# Mutating a nanobody against an acyl carrier protein

The target was an acyl carrier protein from Chromatiaceae: MPDLDPILLRTLKLSDPAQLEGLRLGDIPTWDSLSHMELILAIETAYDLRLSGDEIADMTSITAIRALISAKIGAAAG

The starting nanobody, numbered sequentially along its chain, was: QVQLVESGGGLVQAGGSLRLSCAASGASFGLDSITWFRQAPGKEREFVAAVRFVRGELTYLPSVKGRFTISRDNAKNTVYLQMSSLKPEDTAVYYCGGLEIDRSPPPRPYIYWGQGTQVTVSS

This is the structural model for those sequences.
């Protein structure tokens, strides 16, 4: 199971996982539309997932992304 | 809703050139970047090139740098991918995509993809 944190840190050009705490889309300049597209693709590749437009629209924060991925992985078992 | 339409694909001999177009239309031109991706059968989607509109920043996949050029025509709301020195391994469906962020709190991202255009490079 790939770890989500390395993907987030790499894509957003961050080095400390603590920087992810409470972070929302647009809070830092390295998290813009292009890097968000890169993040979506990296997640889809790492977890072998396809994210819908509705799911992508809910990817508004680190907390929301973690919840989405957790739900998608759990749904795949059911 | 933003609509993206690719054109310009086709069959070309190795060493040849093609220019792909990504035309944007819709109620909002809130896109601040356009990205080209490609996907060959049985392969993962691969980033090819991107342009950020405000700063004009260009980014390329290392294997296409020097062969492909991304550019934008603001007047036509179109982004181009000029492909030169094409190789058989460049064969793929090429997609343009963009992500628009609704600025209402909380910001919400909306992704848009074109339908794809086939590029086939024969040896």
């Amino acid at each position: 199971m790939p770890d989500l944190d390395p993907i987030l840190l790499r894509t957003l050009k961050l080095s400390d996982p603590a920087q992810l705490e409470g972070l929302r889309l647009g809070d830092i300049p390295t998290w813009d539309s292009l890097s968000h597209m890169e993040l979506i693709l990296a997640i889809e590749t790492a977890y072998d997932l396809r994210l819908s437009g509705d799911e992508i629209a809910d990817m508004t924060s680190i907390t929301a992304i973690r919840a989405l991925i957790s739900a998608k992985i759990g749904a795949a078992a059911g | 809703q933003v609509q993206l339409v690719e054109s310009g694909g086709g069959l070309v001999q190795a060493g040849g050139s093609l220019r792909l177009s990504c035309a944007a239309s819709g109620a909002s031109f809130g896109l601040d970047s356009i990205t080209w991706f490609r996907q060959a059968p049985g392969k993962e989607r691969e980033f090819v090139a991107a342009v950020r509109f405000v700063r004009g920043e260009l980014t390329y996949l290392p294997s296409v740098k020097g062969r492909f050029t991304i550019s934008r025509d603001n007047a036509k709301n179109t982004v181009y991918l000029q492909m030169s020195s094409l190789k058989p391994e460049d064969t793929a469906v090429y997609y343009c995509g963009g992500l628009e962020i609704d600025r209402s709190p909380p910001p919400r991202p909306y992704i848009y993809w074109g339908q794809g255009t086939q590029v086939t490079v024969s040896s």

Every structure and every effect on binding described here was computed rather than measured.

## 1. p.Arg108Gly

The thing to know about p.Arg108Gly is that it greatly weakened the predicted interaction with the target. Arg108, in the binder's CDR3, had only grazed target Ala57 and Thr60, yet the mutant could not be placed reliably. Such light contacts did not explain the loss, although glycine may have loosened the loop. The starting sequence remained the working design.

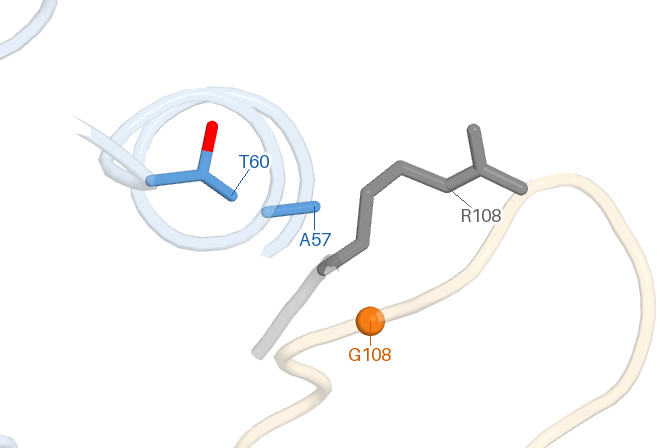
The p.Arg108Gly site near target Ala57 and Thr60, with the old side chain in gray, the new residue in orange and target residues in blue. These views use one predicted model apiece and draw its polar contacts as dashes; only those that persist from model to model count as bonds in the text.

## 2. p.Gly98Asp

The mutation p.Gly98Asp sharply weakened predicted binding. Gly98 of CDR3 had lain just within reach of target Met37, and with aspartate no convincing complex emerged. A carboxylate is costly to bury beside a nonpolar side chain, and there may have been little room for one. Glycine was kept.

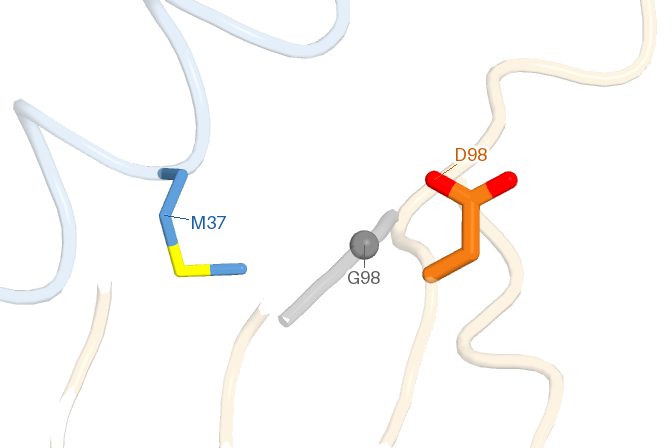
The p.Gly98Asp site beside target Met37.

## 3. p.Pro109Ile

In this binder, p.Pro109Ile reduced predicted binding. The CDR3 proline had nestled against target Leu25, His36, Ile56 and Ala57, whereas the mutant's position on the target was uncertain. Isoleucine is also hydrophobic, but its branched side chain was probably too bulky for this recess. The working design did not change.

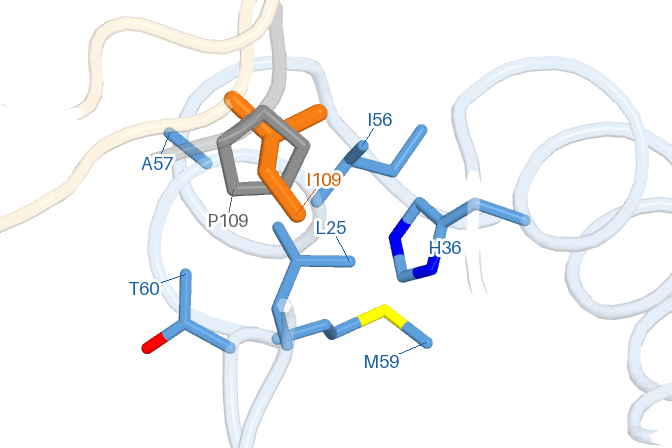
The p.Pro109Ile site among target Leu25, His36, Ile56 and Ala57.

## 4. p.Arg108Phe

The main point about p.Arg108Phe is that it severely weakened the modelled interaction. With an aromatic ring replacing the arginine that skimmed target Ala57 and Thr60, no dependable binding mode was found. Since both glycine and phenylalanine had fared badly, arginine's charge or flexible reach seemed to matter more than bulk. Arg108 stayed.

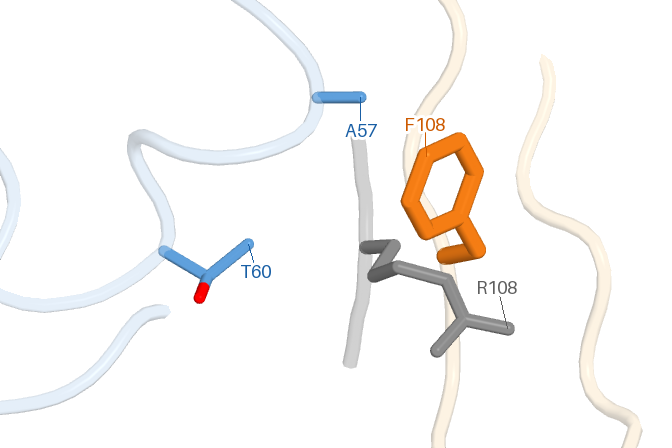
The p.Arg108Phe site near target Ala57 and Thr60.

## 5. p.Glu57Lys + p.Pro109Ile + p.Ile111Phe

Together, p.Glu57Lys + p.Pro109Ile + p.Ile111Phe greatly weakened predicted binding. The binder's Glu57, in CDR2, had made no lasting target contact, while Ile111 of CDR3 had rested against target Met37 and Ile56. The mutant had no well-defined placement and was discarded. It fared worse than isoleucine at 109 alone, but the further loss could not be divided between the charge reversal and the larger ring.

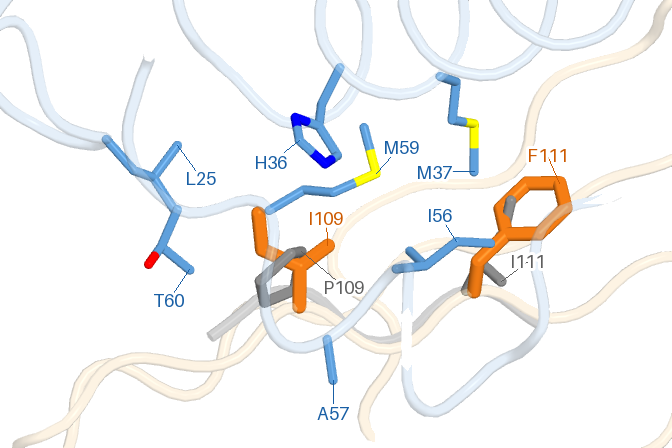
The p.Pro109Ile and p.Ile111Phe sites with target Leu25, His36, Met37, Ile56 and Ala57.

## 6. p.Thr35Arg + p.Gly98Arg + p.Arg108Lys

In this binder, p.Thr35Arg + p.Gly98Arg + p.Arg108Lys markedly reduced predicted binding. Thr35 of CDR1 had leaned on target Leu34, and Gly98 had brushed target Met37. Long, charged side chains may have crowded that hydrophobic surface, for the complex could no longer be modelled with confidence. The milder change to lysine at 108 could not be judged separately, and none of the mutations was retained.

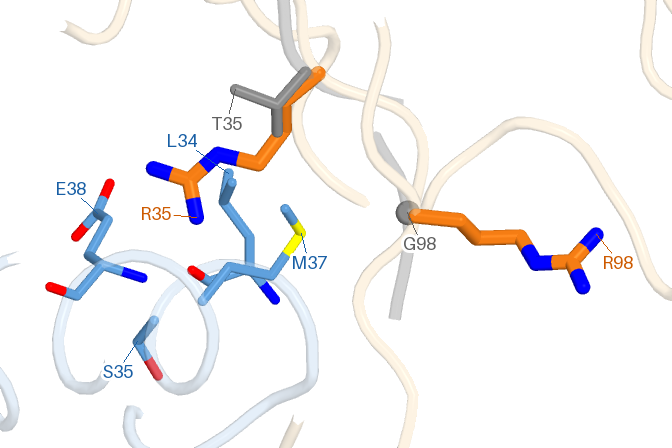
The p.Thr35Arg and p.Gly98Arg sites near target Leu34, Met37 and Glu38, with the mutant superimposed on the earlier design's pose.

## 7. p.Gly98Glu

What matters about p.Gly98Glu is that it greatly weakened the predicted interaction. Glycine's faint contact with target Met37 gave way to an unresolved binding mode, so glycine was again kept. Every replacement tried here was both larger and charged, so crowding and charge burial remained equally plausible causes.

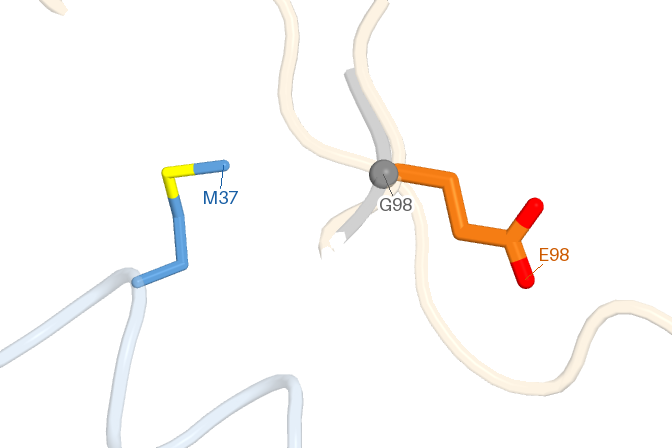
The p.Gly98Glu site beside target Met37.

## 8. p.Gly97Ala + p.Leu99Ile + p.Tyr110Gln

The combination p.Gly97Ala + p.Leu99Ile + p.Tyr110Gln strongly weakened predicted binding. In CDR3, Gly97 had grazed target Met37, Leu99 had fitted against target Ser33, His36 and Met37, and Tyr110 had covered target Ala57. The mutant added a methyl group, moved a branch point and removed an aromatic ring, any of which might have disturbed the fit. It found no reliable orientation and was dropped.

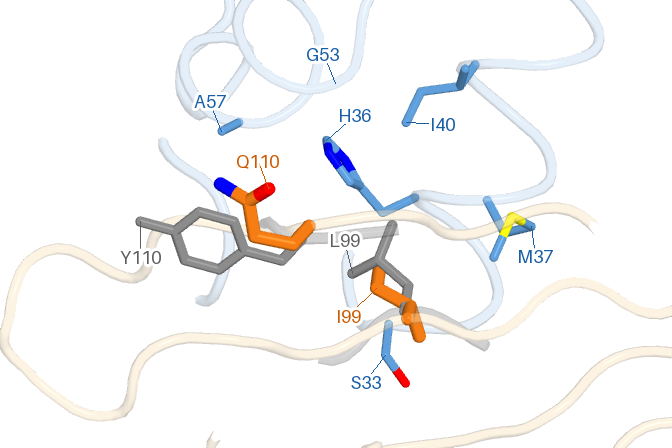
The p.Leu99Ile and p.Tyr110Gln sites with target Ser33, His36, Met37 and Ala57.

## 9. p.Thr35Ala

In this binder, p.Thr35Ala greatly reduced predicted binding. Threonine had touched target Leu34, and the alanine mutant could not be positioned with any certainty. Alanine lacks both a methyl group and the hydroxyl of threonine, and the hydroxyl may have supported the binder's local structure, though the contacts did not establish this. The starting sequence was still the working design.

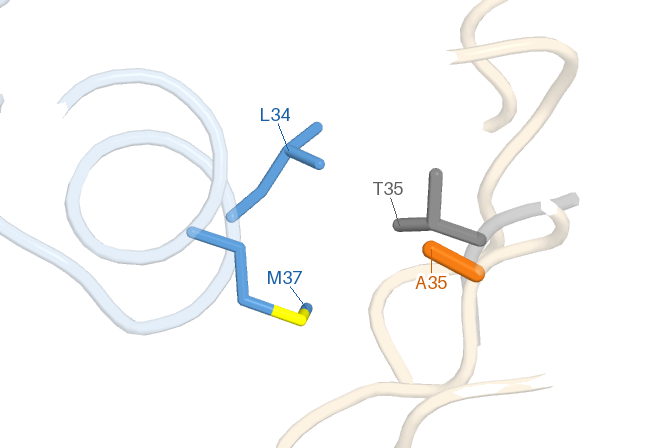
The p.Thr35Ala site near target Leu34 and Met37.

## 10. p.Pro109Ala

The thing to know about p.Pro109Ala is that it strengthened the predicted interaction. Proline's packing against target Leu25, His36, Ile56 and Ala57 was replaced by a hydrogen bond between the binder's backbone and that of target Ala57. Unlike proline, alanine has a backbone NH to donate, and unlike isoleucine, it is probably small enough to let the chains approach closely. This mutant became the working design.

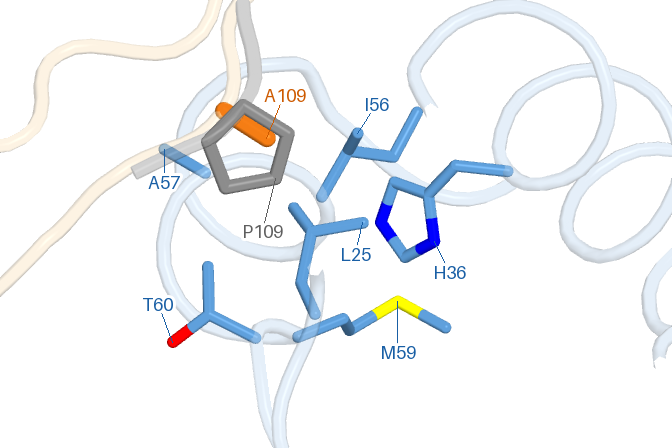
The p.Pro109Ala site among target Leu25, His36, Ile56 and Ala57.

## 11. p.Ser33Pro + p.Arg52Asp + p.Arg55Gly

Together, p.Ser33Pro + p.Arg52Asp + p.Arg55Gly severely weakened predicted binding. The binder's Ser33, in CDR1, had hydrogen-bonded to target Ser33, which proline merely rested against. Arg52 of CDR2 had formed a salt bridge with target Asp32 and touched target Leu34, whereas aspartate made no lasting contact. Binder position 55, also in CDR2, stayed clear of the target throughout.

Binder Ile111 gained contact with target Ile40, but binder Asp32 lost its hydrogen bond to target Ser33, and binder Thr35 left target Leu34. Repulsion between the new aspartate and target Asp32 was a plausible contributor, though this mutant did not isolate it. The working design was unchanged.

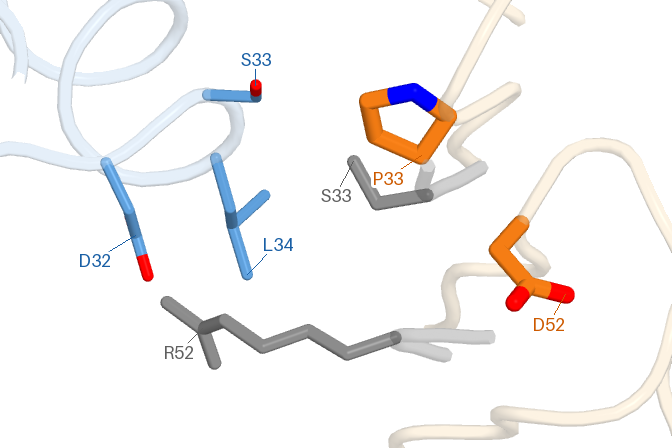
The p.Ser33Pro and p.Arg52Asp sites facing target Asp32, Ser33 and Leu34.

## 12. p.Leu99Gln

In this binder, p.Leu99Gln sharply reduced predicted binding. Leucine had sat against target Ser33, His36 and Met37, and glutamine yielded no trustworthy complex. The two are similar in size, which suggested that a polar amide was poorly suited to this sheltered part of the target helix. Leu99 was kept.

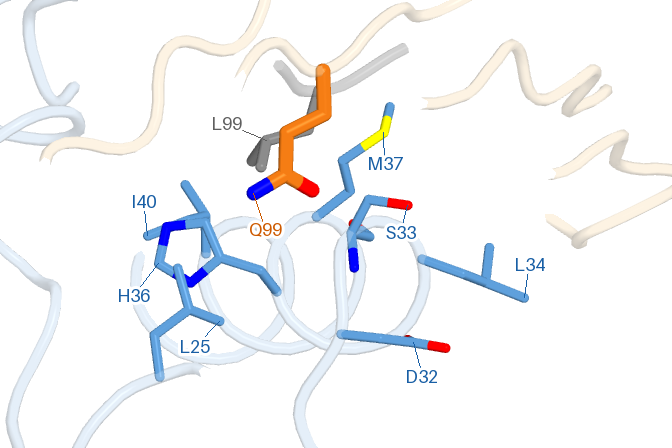
The p.Leu99Gln site against target Ser33, His36 and Met37.

## 13. p.Arg52Gln

The main point about p.Arg52Gln is that it weakened the modelled interaction. Glutamine hydrogen-bonded to target Asp32 and Ser33, replacing arginine's salt bridge to target Asp32 and its contact with target Leu34. Binder Asp32 and Thr35 also lost their respective contacts with target Ser33 and Leu34. Neutral hydrogen bonds apparently did not make up for the charge pair, so Arg52 stayed.

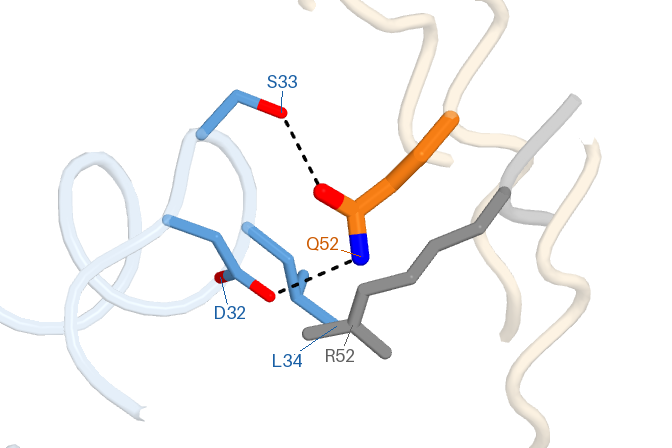
The p.Arg52Gln site facing target Asp32, Ser33 and Leu34.

## 14. p.Ala109Gly

The mutation p.Ala109Gly greatly weakened predicted binding. Glycine could in principle have kept alanine's backbone hydrogen bond to target Ala57, but the mutant adopted no clear binding mode. Alanine's methyl group probably restrained the loop or filled a little space, without the bulk of isoleucine. Ala109 remained in the working design.

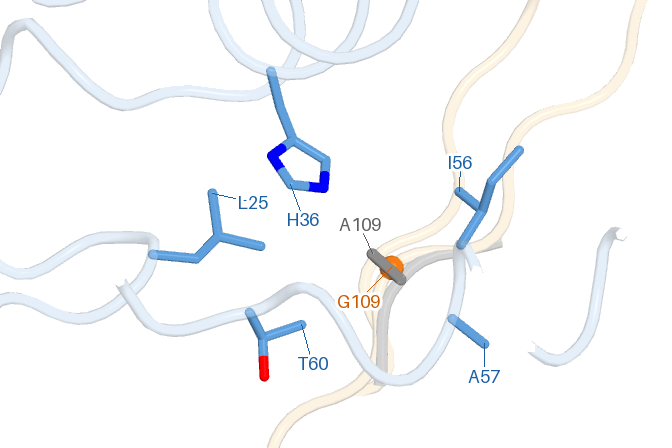
The p.Ala109Gly site near target His36, Ile56 and Ala57.

## 15. p.Leu99Phe

In this binder, p.Leu99Phe markedly reduced predicted binding. Phenylalanine met the same target residues as leucine (Ser33, His36 and Met37), and binder Phe47 gained contact with target Leu34. However, binder Asp32 lost its hydrogen bond to target Ser33, binder Thr35 left target Leu34, and the salt bridge from framework Arg45 to target Glu44 disappeared. The larger ring may have shifted the binder, suggesting that this position needed leucine's shape as well as its hydrophobicity. The mutant was set aside.

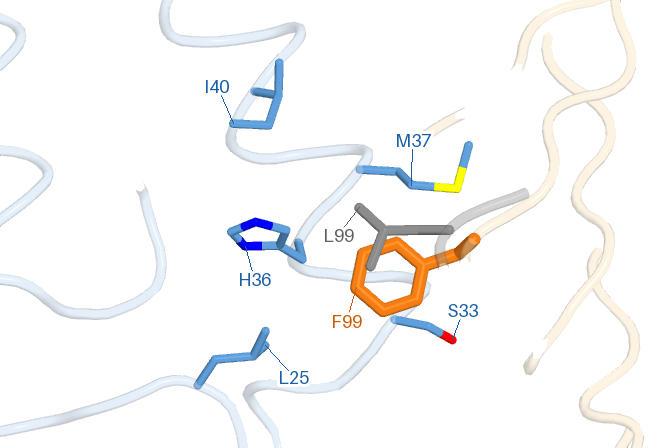
The p.Leu99Phe site against target Ser33, His36 and Met37.

## 16. p.Ser33Leu

What matters about p.Ser33Leu is that it strengthened the predicted interaction. The binder's serine had hydrogen-bonded to target Ser33, whereas leucine lay against both target Ser33 and Leu34. Binder Phe47 and Thr59 also reached target Leu34, and binder Ile111 reached target Ile40.

The added hydrophobic contact apparently outweighed the loss of serine's hydrogen bond, along with the contacts of binder Asp32 with target Ser33 and binder Thr35 with target Leu34. Those last losses had also occurred in poorer mutants, so they did not decide an outcome by themselves. This mutant became the working design.

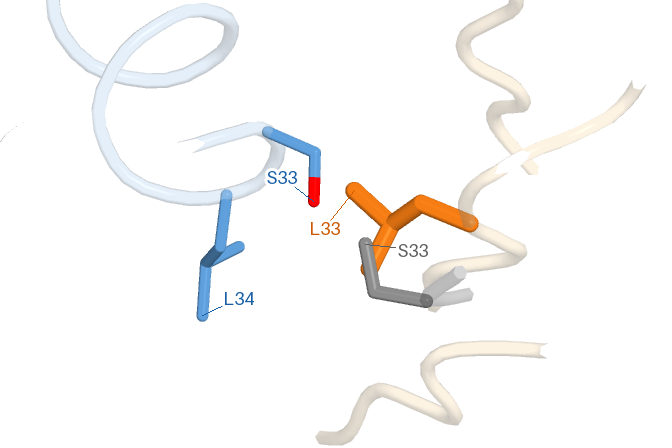
The p.Ser33Leu site facing target Ser33 and Leu34.

## 17. p.Thr35Ser + p.Arg55Lys + p.Pro107Leu

The combination p.Thr35Ser + p.Arg55Lys + p.Pro107Leu strengthened predicted binding. Binder Thr35 had by now settled against target Met37, which serine only grazed while preserving a hydroxyl group. Neither arginine nor lysine at binder position 55 engaged the target. In CDR3, Leu107 kept proline's backbone hydrogen bond to target Thr60 and added packing against that residue, while binder Arg45 lost its salt bridge to target Glu44. The extra packing was a plausible source of the gain, but no mutation was tested alone. All three were carried forward.

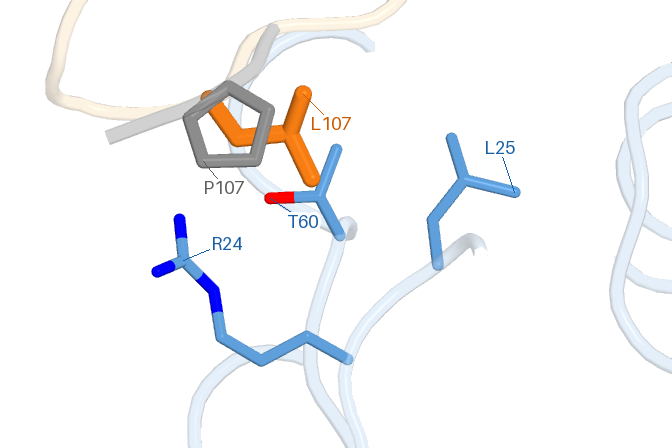
The p.Pro107Leu site near target Arg24, Leu25 and Thr60.

## What the predictions favored

The last mutant was the best design overall, with a confidently modelled interface and far better predicted binding than the starting nanobody. It carried p.Ser33Leu + p.Thr35Ser + p.Arg55Lys + p.Pro107Leu + p.Pro109Ala.

Its sequence was: QVQLVESGGGLVQAGGSLRLSCAASGASFGLDLISWFRQAPGKEREFVAAVRFVKGELTYLPSVKGRFTISRDNAKNTVYLQMSSLKPEDTAVYYCGGLEIDRSPPLRAYIYWGQGTQVTVSS

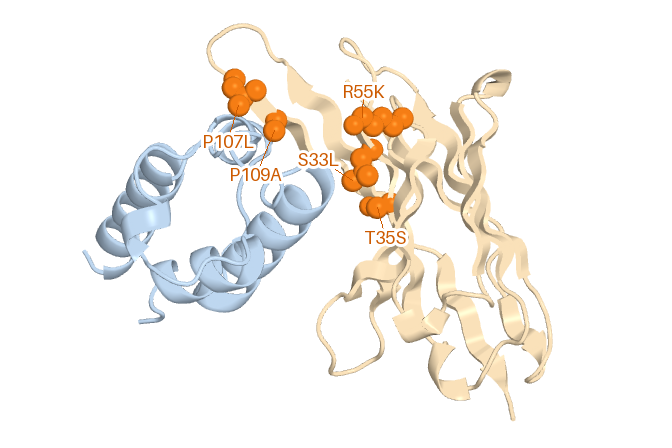
The final complex, with the target in pale blue, the binder in pale orange and side chains that differ from the start as orange spheres.

The predictions favored well-fitted hydrophobic side chains over the target's helical surface. Binder Leu33, Phe37 and Phe47 surrounded target Leu34. Binder Leu99, Ile111 and Trp113 covered target Met37, with Ile111 extending to target Ile40 and Ile56, and Trp113 to target Leu41.

Around this core, they favored arginines opposite acidic residues: in the final model, binder Arg52 paired with target Asp32 and binder Arg108 with target Asp58. CDR3 also held on through its backbone, with Leu107 bonding to target Thr60 and Ala109 to target Ala57, against which binder Tyr110 rested. A small hydroxyl-bearing residue appeared to suit binder position 35.

The changes to avoid, according to the predictions, were charged side chains in place of binder Gly98, a polar or aromatic replacement for Leu99, alanine at 35, and loss of the positive charge at 52 or 108. At binder position 109, they favored alanine, with its free backbone NH and small side chain, over rigid proline, bulky isoleucine or flexible glycine.